# An antibody Fv against a Thermocatellispora Lrp family regulator

## The starting interface

The starting design was an antibody Fv modelled across the strands and flanking helices of its target, a DNA-binding Lrp family transcriptional regulator from Thermocatellispora tengchongensis. All structures and binding effects described here were predicted, and none was measured.

Target sequence (possibly one domain of the protein): MERDHDPTGWTFLTRHARALILIHRDPHIRIRDLATAMGTTERTAQNIVADLTADGYLTRLRTGRRTTYLIDSTKSLRYPPAAPLPVSVLLEVLAASAPQAITPAARPSAPML

Starting design: VH: EVQLVQSGAEVKKPGESLKISCKGSGYSFTLHFIGWVRQMPGKGLEWMGMIFPFASYTRYSPSFQGQVTISADKSITTAYLQWSSLKASDTAMYYCARLLAYDGGLIVDPWGQGTLVTVSS VL: DIVMTQTPLSSPVTLGQPASISCRSSQSLLERFGVNALSWLQQRPGQPPRLLIYKASDRFSGVPDRFSGSGAGTDFTLKISRVEAEDVGVYYCMQLKEDPITFGGGTKVEIK

The two are predicted to dock like this:
Amino acid sequence: MERDHDPTGWTFLTRHARALILIHRDPHIRIRDLATAMGTTERTAQNIVADLTADGYLTRLRTGRRTTYLIDSTKSLRYPPAAPLPVSVLLEVLAASAPQAITPAARPSAPML
Amino acid sequence: EVQLVQSGAEVKKPGESLKISCKGSGYSFTLHFIGWVRQMPGKGLEWMGMIFPFASYTRYSPSFQGQVTISADKSITTAYLQWSSLKASDTAMYYCARLLAYDGGLIVDPWGQGTLVTVSS
Amino acid sequence: DIVMTQTPLSSPVTLGQPASISCRSSQSLLERFGVNALSWLQQRPGQPPRLLIYKASDRFSGVPDRFSGSGAGTDFTLKISRVEAEDVGVYYCMQLKEDPITFGGGTKVEIK
């Protein structure tokens, strides 16, 4: 079962925006931990990372058996009215201002599905 | 203009400690990695490690793990490279450089001007 | 670690003539979507390194068009179409596919 729901039934930020914020806070984040923090499945988290990478918002550096992600913060947001604004606006305002929402959870000893 | 400005040259004796600095300006310091590169006299370039200042996420190349400390102070947009006990073999030019995503790839730009460290008995 | 091997070690060139520098990696530098994680740097005497080429073939801002990069996978080439006096220095290839980031041994370009 996906954990992609909010008790209120909706959120202000898309999953792609939340993924960027979480990656900015932990550029070495594992897909399973990203999925947990987003309240979604690993498959969905992988697809979101793939979307961001395909469109040039993320670039990868392989670090051992895991990946370190780098964000191109100069790219424009994909929201047409805000398209002149770079991703850096999102990160500078939101990644610094909500640390408790992004605090890494303890890693479970068993897979979560 | 995006710049990395490094601290001045150092002349030290073996066993002394040292901390050199790299101050970034003209960009948001916490959005990019800072890497450190060693160039021994007459030799090529060696990647020492890097830090992502926002998260304090730090990685070291294996040959430098345990030999140096990489750190950053976000409040003054400065990265550091530090030795607890210098050796004569630490004599080298040390560069900082910004590692970032750019145009669908990765680049290292700009580079600091370098800090010459001379360790002699 | 990805080993980067450059040839030649030294390239003395008559002014106005071309230079060609080879770089070979121990593993493919090809990433998803056709990107090769290979950069070329120039280090003029007494100066820090300077980015010339990224993604194997893309010229960085402010770099003259006499510099061109080509290659894919494990084999890469930097060409200078007509060497000028200001091109004297050491050229390095650099892989950015995996940590630790690694460099070629350098190629010294000099005017003979």
């Amino acid at each position: 079962m996906e954990r992609d729901h909010d008790p209120t039934g909706w959120t202000f930020l898309t999953r792609h925006a939340r993924a960027l914020i979480l990656i900015h806070r932990d550029p070495h984040i594992r897909i399973r931990d990203l999925a947990t923090a987003m309240g979604t499945t690993e498959r969905t988290a992988q697809n979101i990372v793939a979307d961001l990478t395909a469109d040039g918002y993320l670039t990868r550096l392989r670090t051992g058996r895991r990946t370190t992600y780098l964000i191109d913060s100069t790219k424009s947001l994909r929201y047409p009215p805000a398209a002149p604004l770079p991703v850096s606006v999102l990160l500078e305002v939101l990644a610094a201002s909500a640390p408790q929402a992004i605090t890494p959870a303890a890693r479970p000893s068993a897979p979560m599905l | 203009e995006v710049q990395l400005v490094q601290s001045g040259a150092e002349v030290k004796k073996p066993g002394e400690s040292l901390k050199i600095s790299c101050k970034g300006s003209g960009y948001s310091f916490t959005l990019h990695f800072i890497g450190w590169v060693r160039q021994m006299p007459g030799k090529g370039l060696e990647w020492m490690g890097m830090i992502f200042p926002f998260a304090s996420y730090t990685r070291y190349s294996p040959s430098f793990q345990g030999q140096v400390t990489i750190s950053a102070d976000k409040s003054i947009t400065t990265a550091y490279l530090q030795w607890s006990s210098l050796k004569a073999s630490d004599t080298a030019m040390y560069y900082c450089a910004r590692l970032l995503a750019y145009d669908g790839g990765l680049i290292v730009d700009p580079w600091g001007q370098g800090t010459l460290v001379t360790v002699s008995s | 670690d990805i080993v980067m091997t450059q040839t030649p070690l030294s390239s003395p060139v008559t002014l106005g003539q071309p230079a060609s520098i080879s770089c070979r990696s121990s593993q493919s530098l090809l990433e998803r979507f056709g990107v090769n994680a290979l950069s070329w740097l120039q280090q003029r005497p007494g100066q820090p390194p300077r980015l010339l080429i990224y993604k194997a073939s893309d010229r960085f801002s402010g770099v003259p068009d006499r510099f061109s990069g080509s290659g894919a996978g494990t084999d890469f080439t930097l060409k200078i179409s007509r060497v000028e006096a200001e091109d004297v220095g050491v050229y390095y290839c650099m892989q950015l596919k995996e940590d630790p980031i690694t460099f070629g041994g350098g190629t010294k370009v000099e005017i003979k």

Binder residues carry the prefix VH or VL, and unprefixed residues belong to the target. Numbering is sequential along each chain and follows no antibody scheme.

CDR-H3 laid aliphatic side chains over the strand residues L61 and L70, while aromatic residues of CDR-H1 and CDR-H2 gathered around H24, P27 and T68. CDR-H1 also reached the helix bearing E92. CDR-L3 paired with the backbone of R62, and CDR-L1 lay beside T53, A54 and R60.

## The strand contacts and the E92 helix

The first candidate carried VL D99K, replacing a CDR-L3 aspartate that lay against L61 and T63 and shared a backbone hydrogen bond with R62. Computed binding went down sharply, and no reliable complex emerged. Reversing the charge probably set up repulsion with a strand already carrying R60 and R62.

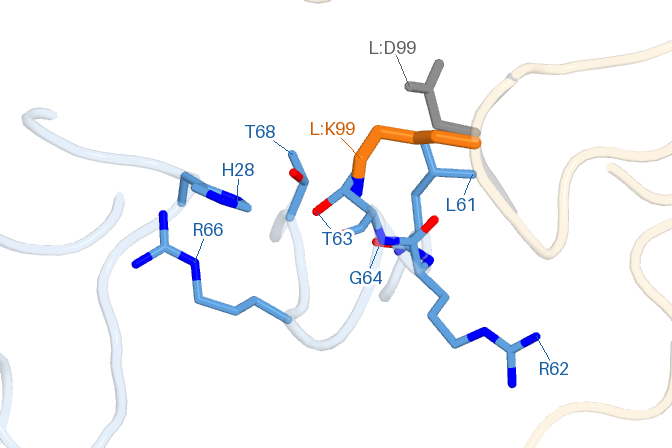
VL D99K is overlaid on the incumbent's pose near L61, R62 and T63, with the old side chain gray, the new one orange and target residues blue. Here and below, any dashes link polar atoms that lie close in one sampled model; the discussion ignores those that don't recur across predictions.

The next candidate combined VH A101W, VH L106Q and VL E98L. In CDR-H3, the alanine had touched L70, I71 and D72, and the leucine T59, L61 and L70; the CDR-L3 glutamate had formed a salt bridge with R62. Predicted binding was far weaker, and the Fv could not be placed with confidence. Crowding by tryptophan, lost hydrophobic cover and removal of the charge pair were all plausible causes, but could not be separated.

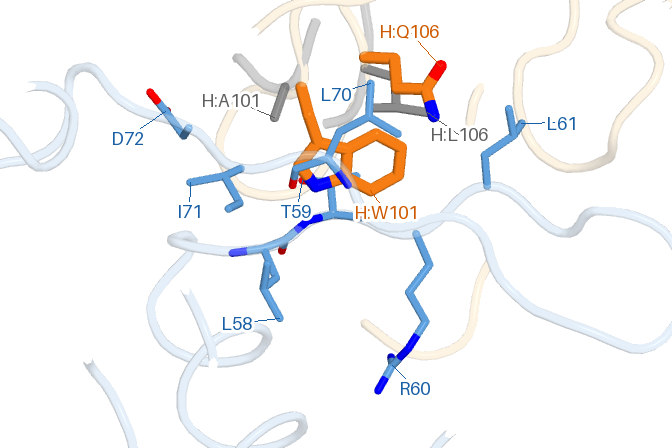
VH A101W and VH L106Q are superimposed on the incumbent's pose beside T59, L61, L70 and D72.

VH S28E altered a CDR-H1 serine that hydrogen-bonded to E92. The mutation was predicted to weaken binding greatly and left the binding mode uncertain. Glutamate presumably confronted E92 with a like charge where a small hydrogen-bond donor had been.

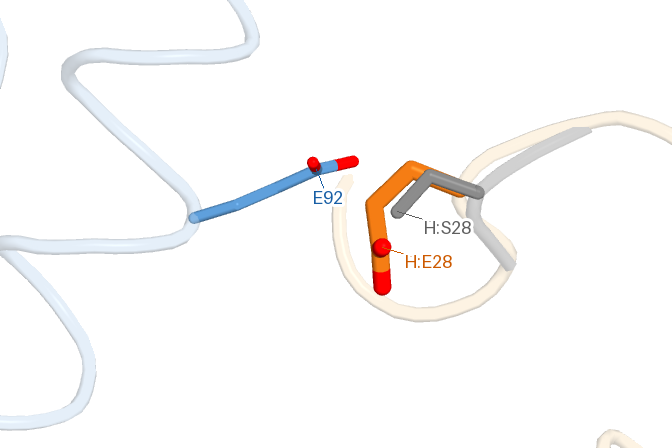
VH S28E is shown with E92, overlaid on the incumbent's pose.

In CDR-H3, VH L99R replaced a leucine resting on L70. This candidate ranked far lower, so the starting design remained the incumbent. No dependable pose was obtained, but a long, charged side chain was probably hard to accommodate in a contact between leucines.

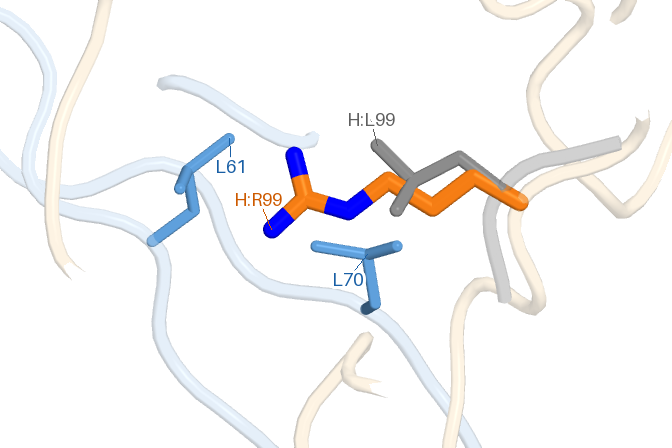
VH L99R is laid onto the incumbent's pose next to L61 and L70.

## The VL loops beside R60 and R62

VL K97L changed a CDR-L3 lysine whose backbone hydrogen-bonded to that of R62. Computed binding went up substantially, and the candidate became the incumbent. Leucine kept the backbone bond, while in CDR-L1, VL E31 gained a salt bridge with R60 and VL R32 came to rest against the same arginine. Removing a positive charge may have let the VL loops settle closer to this basic strand.

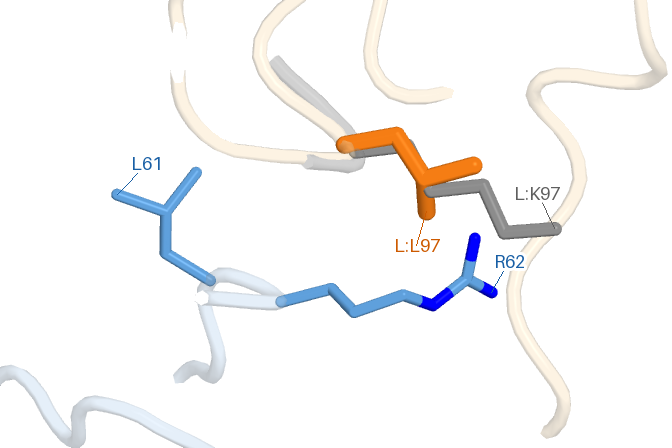
VL K97L is shown beside L61 and R62.

On that background, VL F33Y added a hydroxyl to a CDR-L1 ring that contacted T53, A54 and R60. Predicted binding was essentially unchanged, and the mutation was not kept. Tyrosine touched the same residues, suggesting that its hydroxyl found no useful partner.

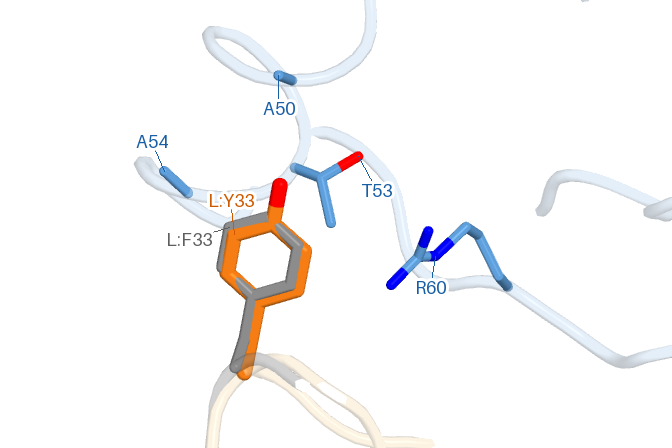
VL F33Y appears with A50, T53, A54 and R60.

VL D99N substituted an amide for the carboxylate of the residue that touched L61 and T63 and paired with the R62 backbone. The candidate was predicted to bind much more weakly. Its contacts did not explain this, since asparagine preserved them and added a hydrogen bond to T63. Taken with the lysine result, the loss suggested that negative charge mattered here even without a direct salt bridge.

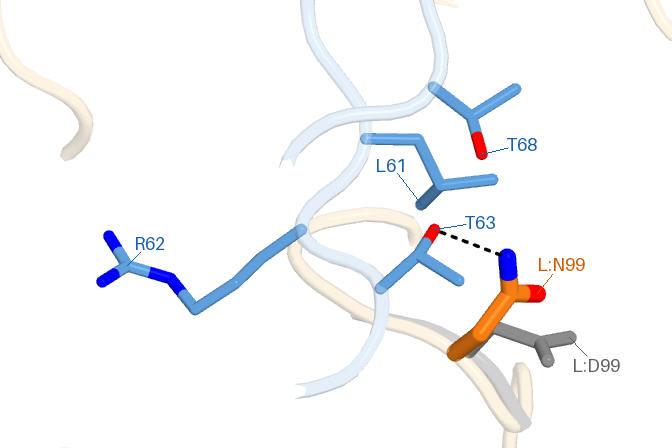
VL D99N is drawn among L61, R62, T63 and T68.

## The VH loops over the helices and L70

VH L31F enlarged a CDR-H1 leucine lying against the helical residues S88, L91 and E92. It ranked about level with the incumbent, which was retained. Phenylalanine kept those contacts and reached H24 and S73, while VL F33 picked up A50. The wider contact apparently brought no net benefit.

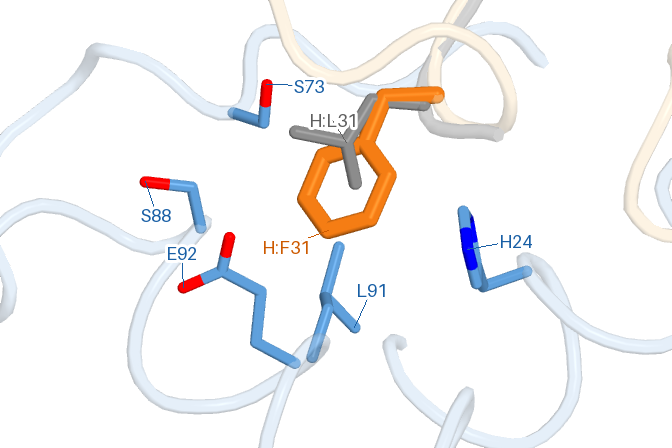
VH L31F is shown with H24, S73, S88, L91 and E92.

VH Y57T, VH L100Y and VH A101I were introduced together. The CDR-H2 tyrosine had contacted P27, H28 and T68, hydrogen-bonding to the threonine; in CDR-H3, the leucine had only grazed L70, and the alanine had met L70 and D72. Computed binding went down steeply, with no well-defined complex. Loss of the aromatic contact or extra bulk near L70 could have been responsible. Both candidates that enlarged VH A101 fared poorly, although neither isolated that change.

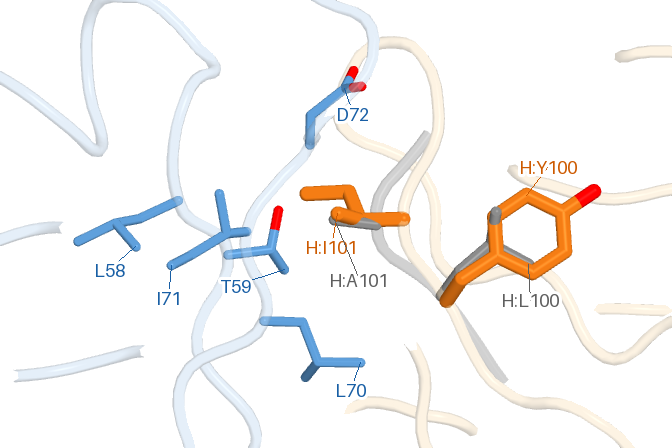
VH A101I and VH L100Y appear beside T59, L70, I71 and D72.

VH L106H placed histidine where leucine had spanned T59, L61 and L70. It was predicted to weaken binding severely, and the Fv had no convincing placement. Like the earlier glutamine, histidine was probably too polar, or unsuitably shaped, to cover the target's leucines.

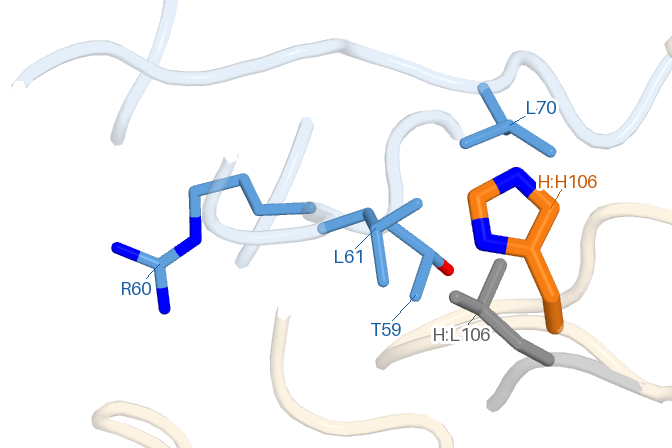
VH L106H is overlaid on the incumbent's pose with T59, R60, L61 and L70.

## The rim near A54 and the flanking loops

VH G104K added a side chain to a CDR-H3 glycine that had only brushed T59. Computed binding held about steady, and the incumbent stayed. Lysine hydrogen-bonded to the A54 backbone and lay against G56, gains perhaps offset by the cost of ordering and desolvating a flexible, charged group.

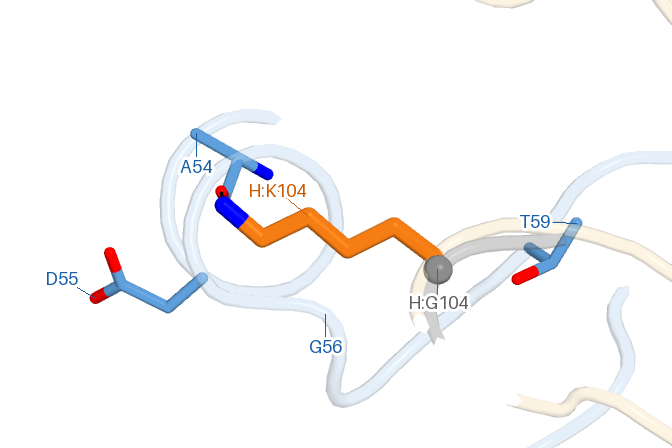
VH G104K is drawn with A54, D55, G56 and T59.

VH G104P put proline at the same glycine, on the edge of T59. Predicted binding was much weaker, and no trustworthy pose was found. Because lysine had been tolerated, the likely problem was proline's restricted backbone or missing amide hydrogen, either of which could distort the loop.

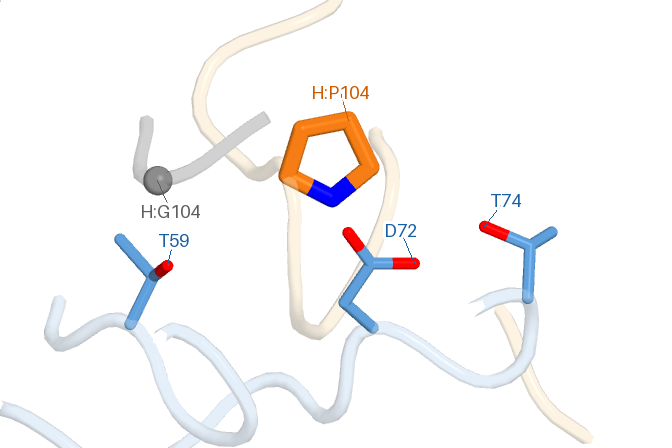
VH G104P is superimposed on the incumbent's pose near T59, D72 and T74.

Another candidate joined VH A55S, VH G104R and VL F33E. The CDR-H2 alanine had made only marginal contact with R25 and P27, as had the glycine with T59, whereas the phenylalanine had rested on T53, A54 and R60. The combination was predicted to bind more tightly and became the incumbent.

Serine remained peripheral. Arginine lay against D55 and G56 and hydrogen-bonded to the backbones of A54 and D55, although it approached the like-charged K75. VL E33 touched T53 and formed a salt bridge with R60, while VL E31 lost its own. Arginine may have suited the carbonyls exposed at the helix end, and glutamate the basic strand, but no single mutation could be credited.

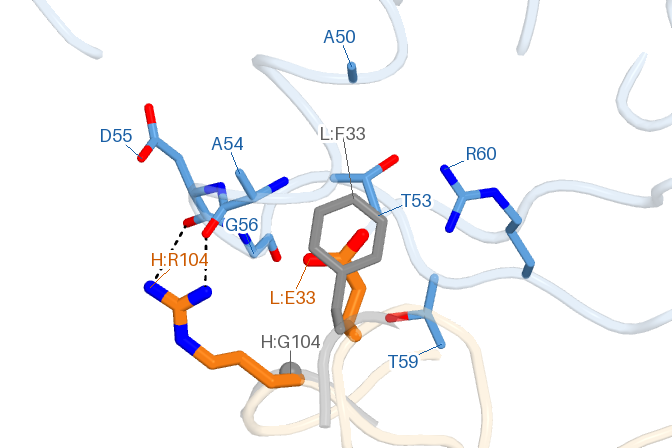
VL F33E and VH G104R are shown with T53, A54, D55, G56 and R60.

VH L31V, VL R32D and VL D99Y were then made on this incumbent. The leucine had touched S88 and L91, the arginine had lain against R60 despite their like charges, and the aspartate had contacted L61, T63 and the R62 backbone. The candidate ranked lower and was not kept.

Valine contacted H24 and S73 instead, VL D32 found no stable partner, and tyrosine retained T63 and the backbone bond but lost L61. Elsewhere, VH H32 gained a hydrogen bond to S73 and VH R59 one to the T63 backbone, while VH Y57 no longer packed against T68. The decline was consistent with a preference for VL D99, though either accompanying mutation could have contributed.

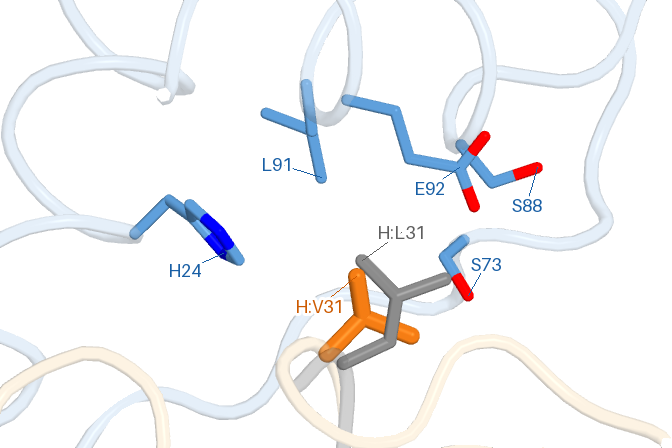
VH L31V appears with H24, S73, S88, L91 and E92.

## The interface as a whole

The best design carried VL K97L, VH A55S, VH G104R and VL F33E. Its predicted binding was far stronger than that of the starting design, and its interface was modelled with confidence.

Final design: VH: EVQLVQSGAEVKKPGESLKISCKGSGYSFTLHFIGWVRQMPGKGLEWMGMIFPFSSYTRYSPSFQGQVTISADKSITTAYLQWSSLKASDTAMYYCARLLAYDRGLIVDPWGQGTLVTVSS VL: DIVMTQTPLSSPVTLGQPASISCRSSQSLLEREGVNALSWLQQRPGQPPRLLIYKASDRFSGVPDRFSGSGAGTDFTLKISRVEAEDVGVYYCMQLLEDPITFGGGTKVEIK

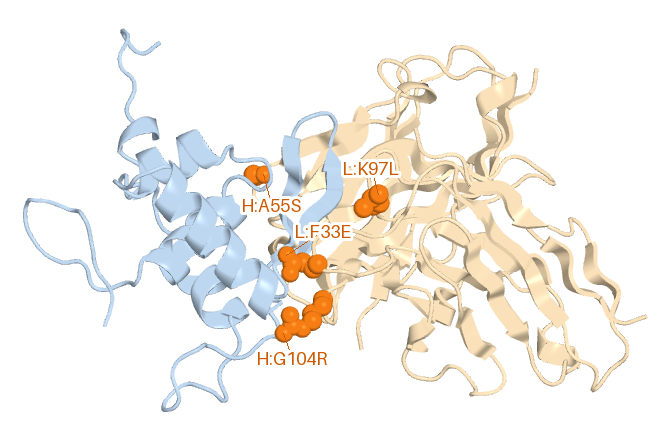
The whole final complex is shown with the target pale blue, the binder pale orange and side chains differing from the start as orange spheres.

The predictions favored a hydrophobic center, with leucines at VH 99 and VH 106 covering the L61 and L70 patch and, less certainly, a small residue at VH 101. The aromatic VH F33, VH F52, VH F54 and VH Y57 covered the surface around H24 and P27, although none was varied alone. Opposite E92, serine at VH 28 was strongly preferred to glutamate.

Along R60 and R62, the predictions favored a less positive VL surface, with leucine at VL 97 and aspartate at VL 99 pairing with the target backbone. Glutamates at VL 33 and VL 98 supplied salt bridges, and arginine at VH 104 met the helix end, though these were tested only in combinations. Larger or more polar rings at VH 31 and VL 33, respectively, brought no computed gain. The changes to avoid, by these predictions, were polar or charged residues over L70, an acid facing E92, proline at VH 104 and loss of the negative charge at VL 99.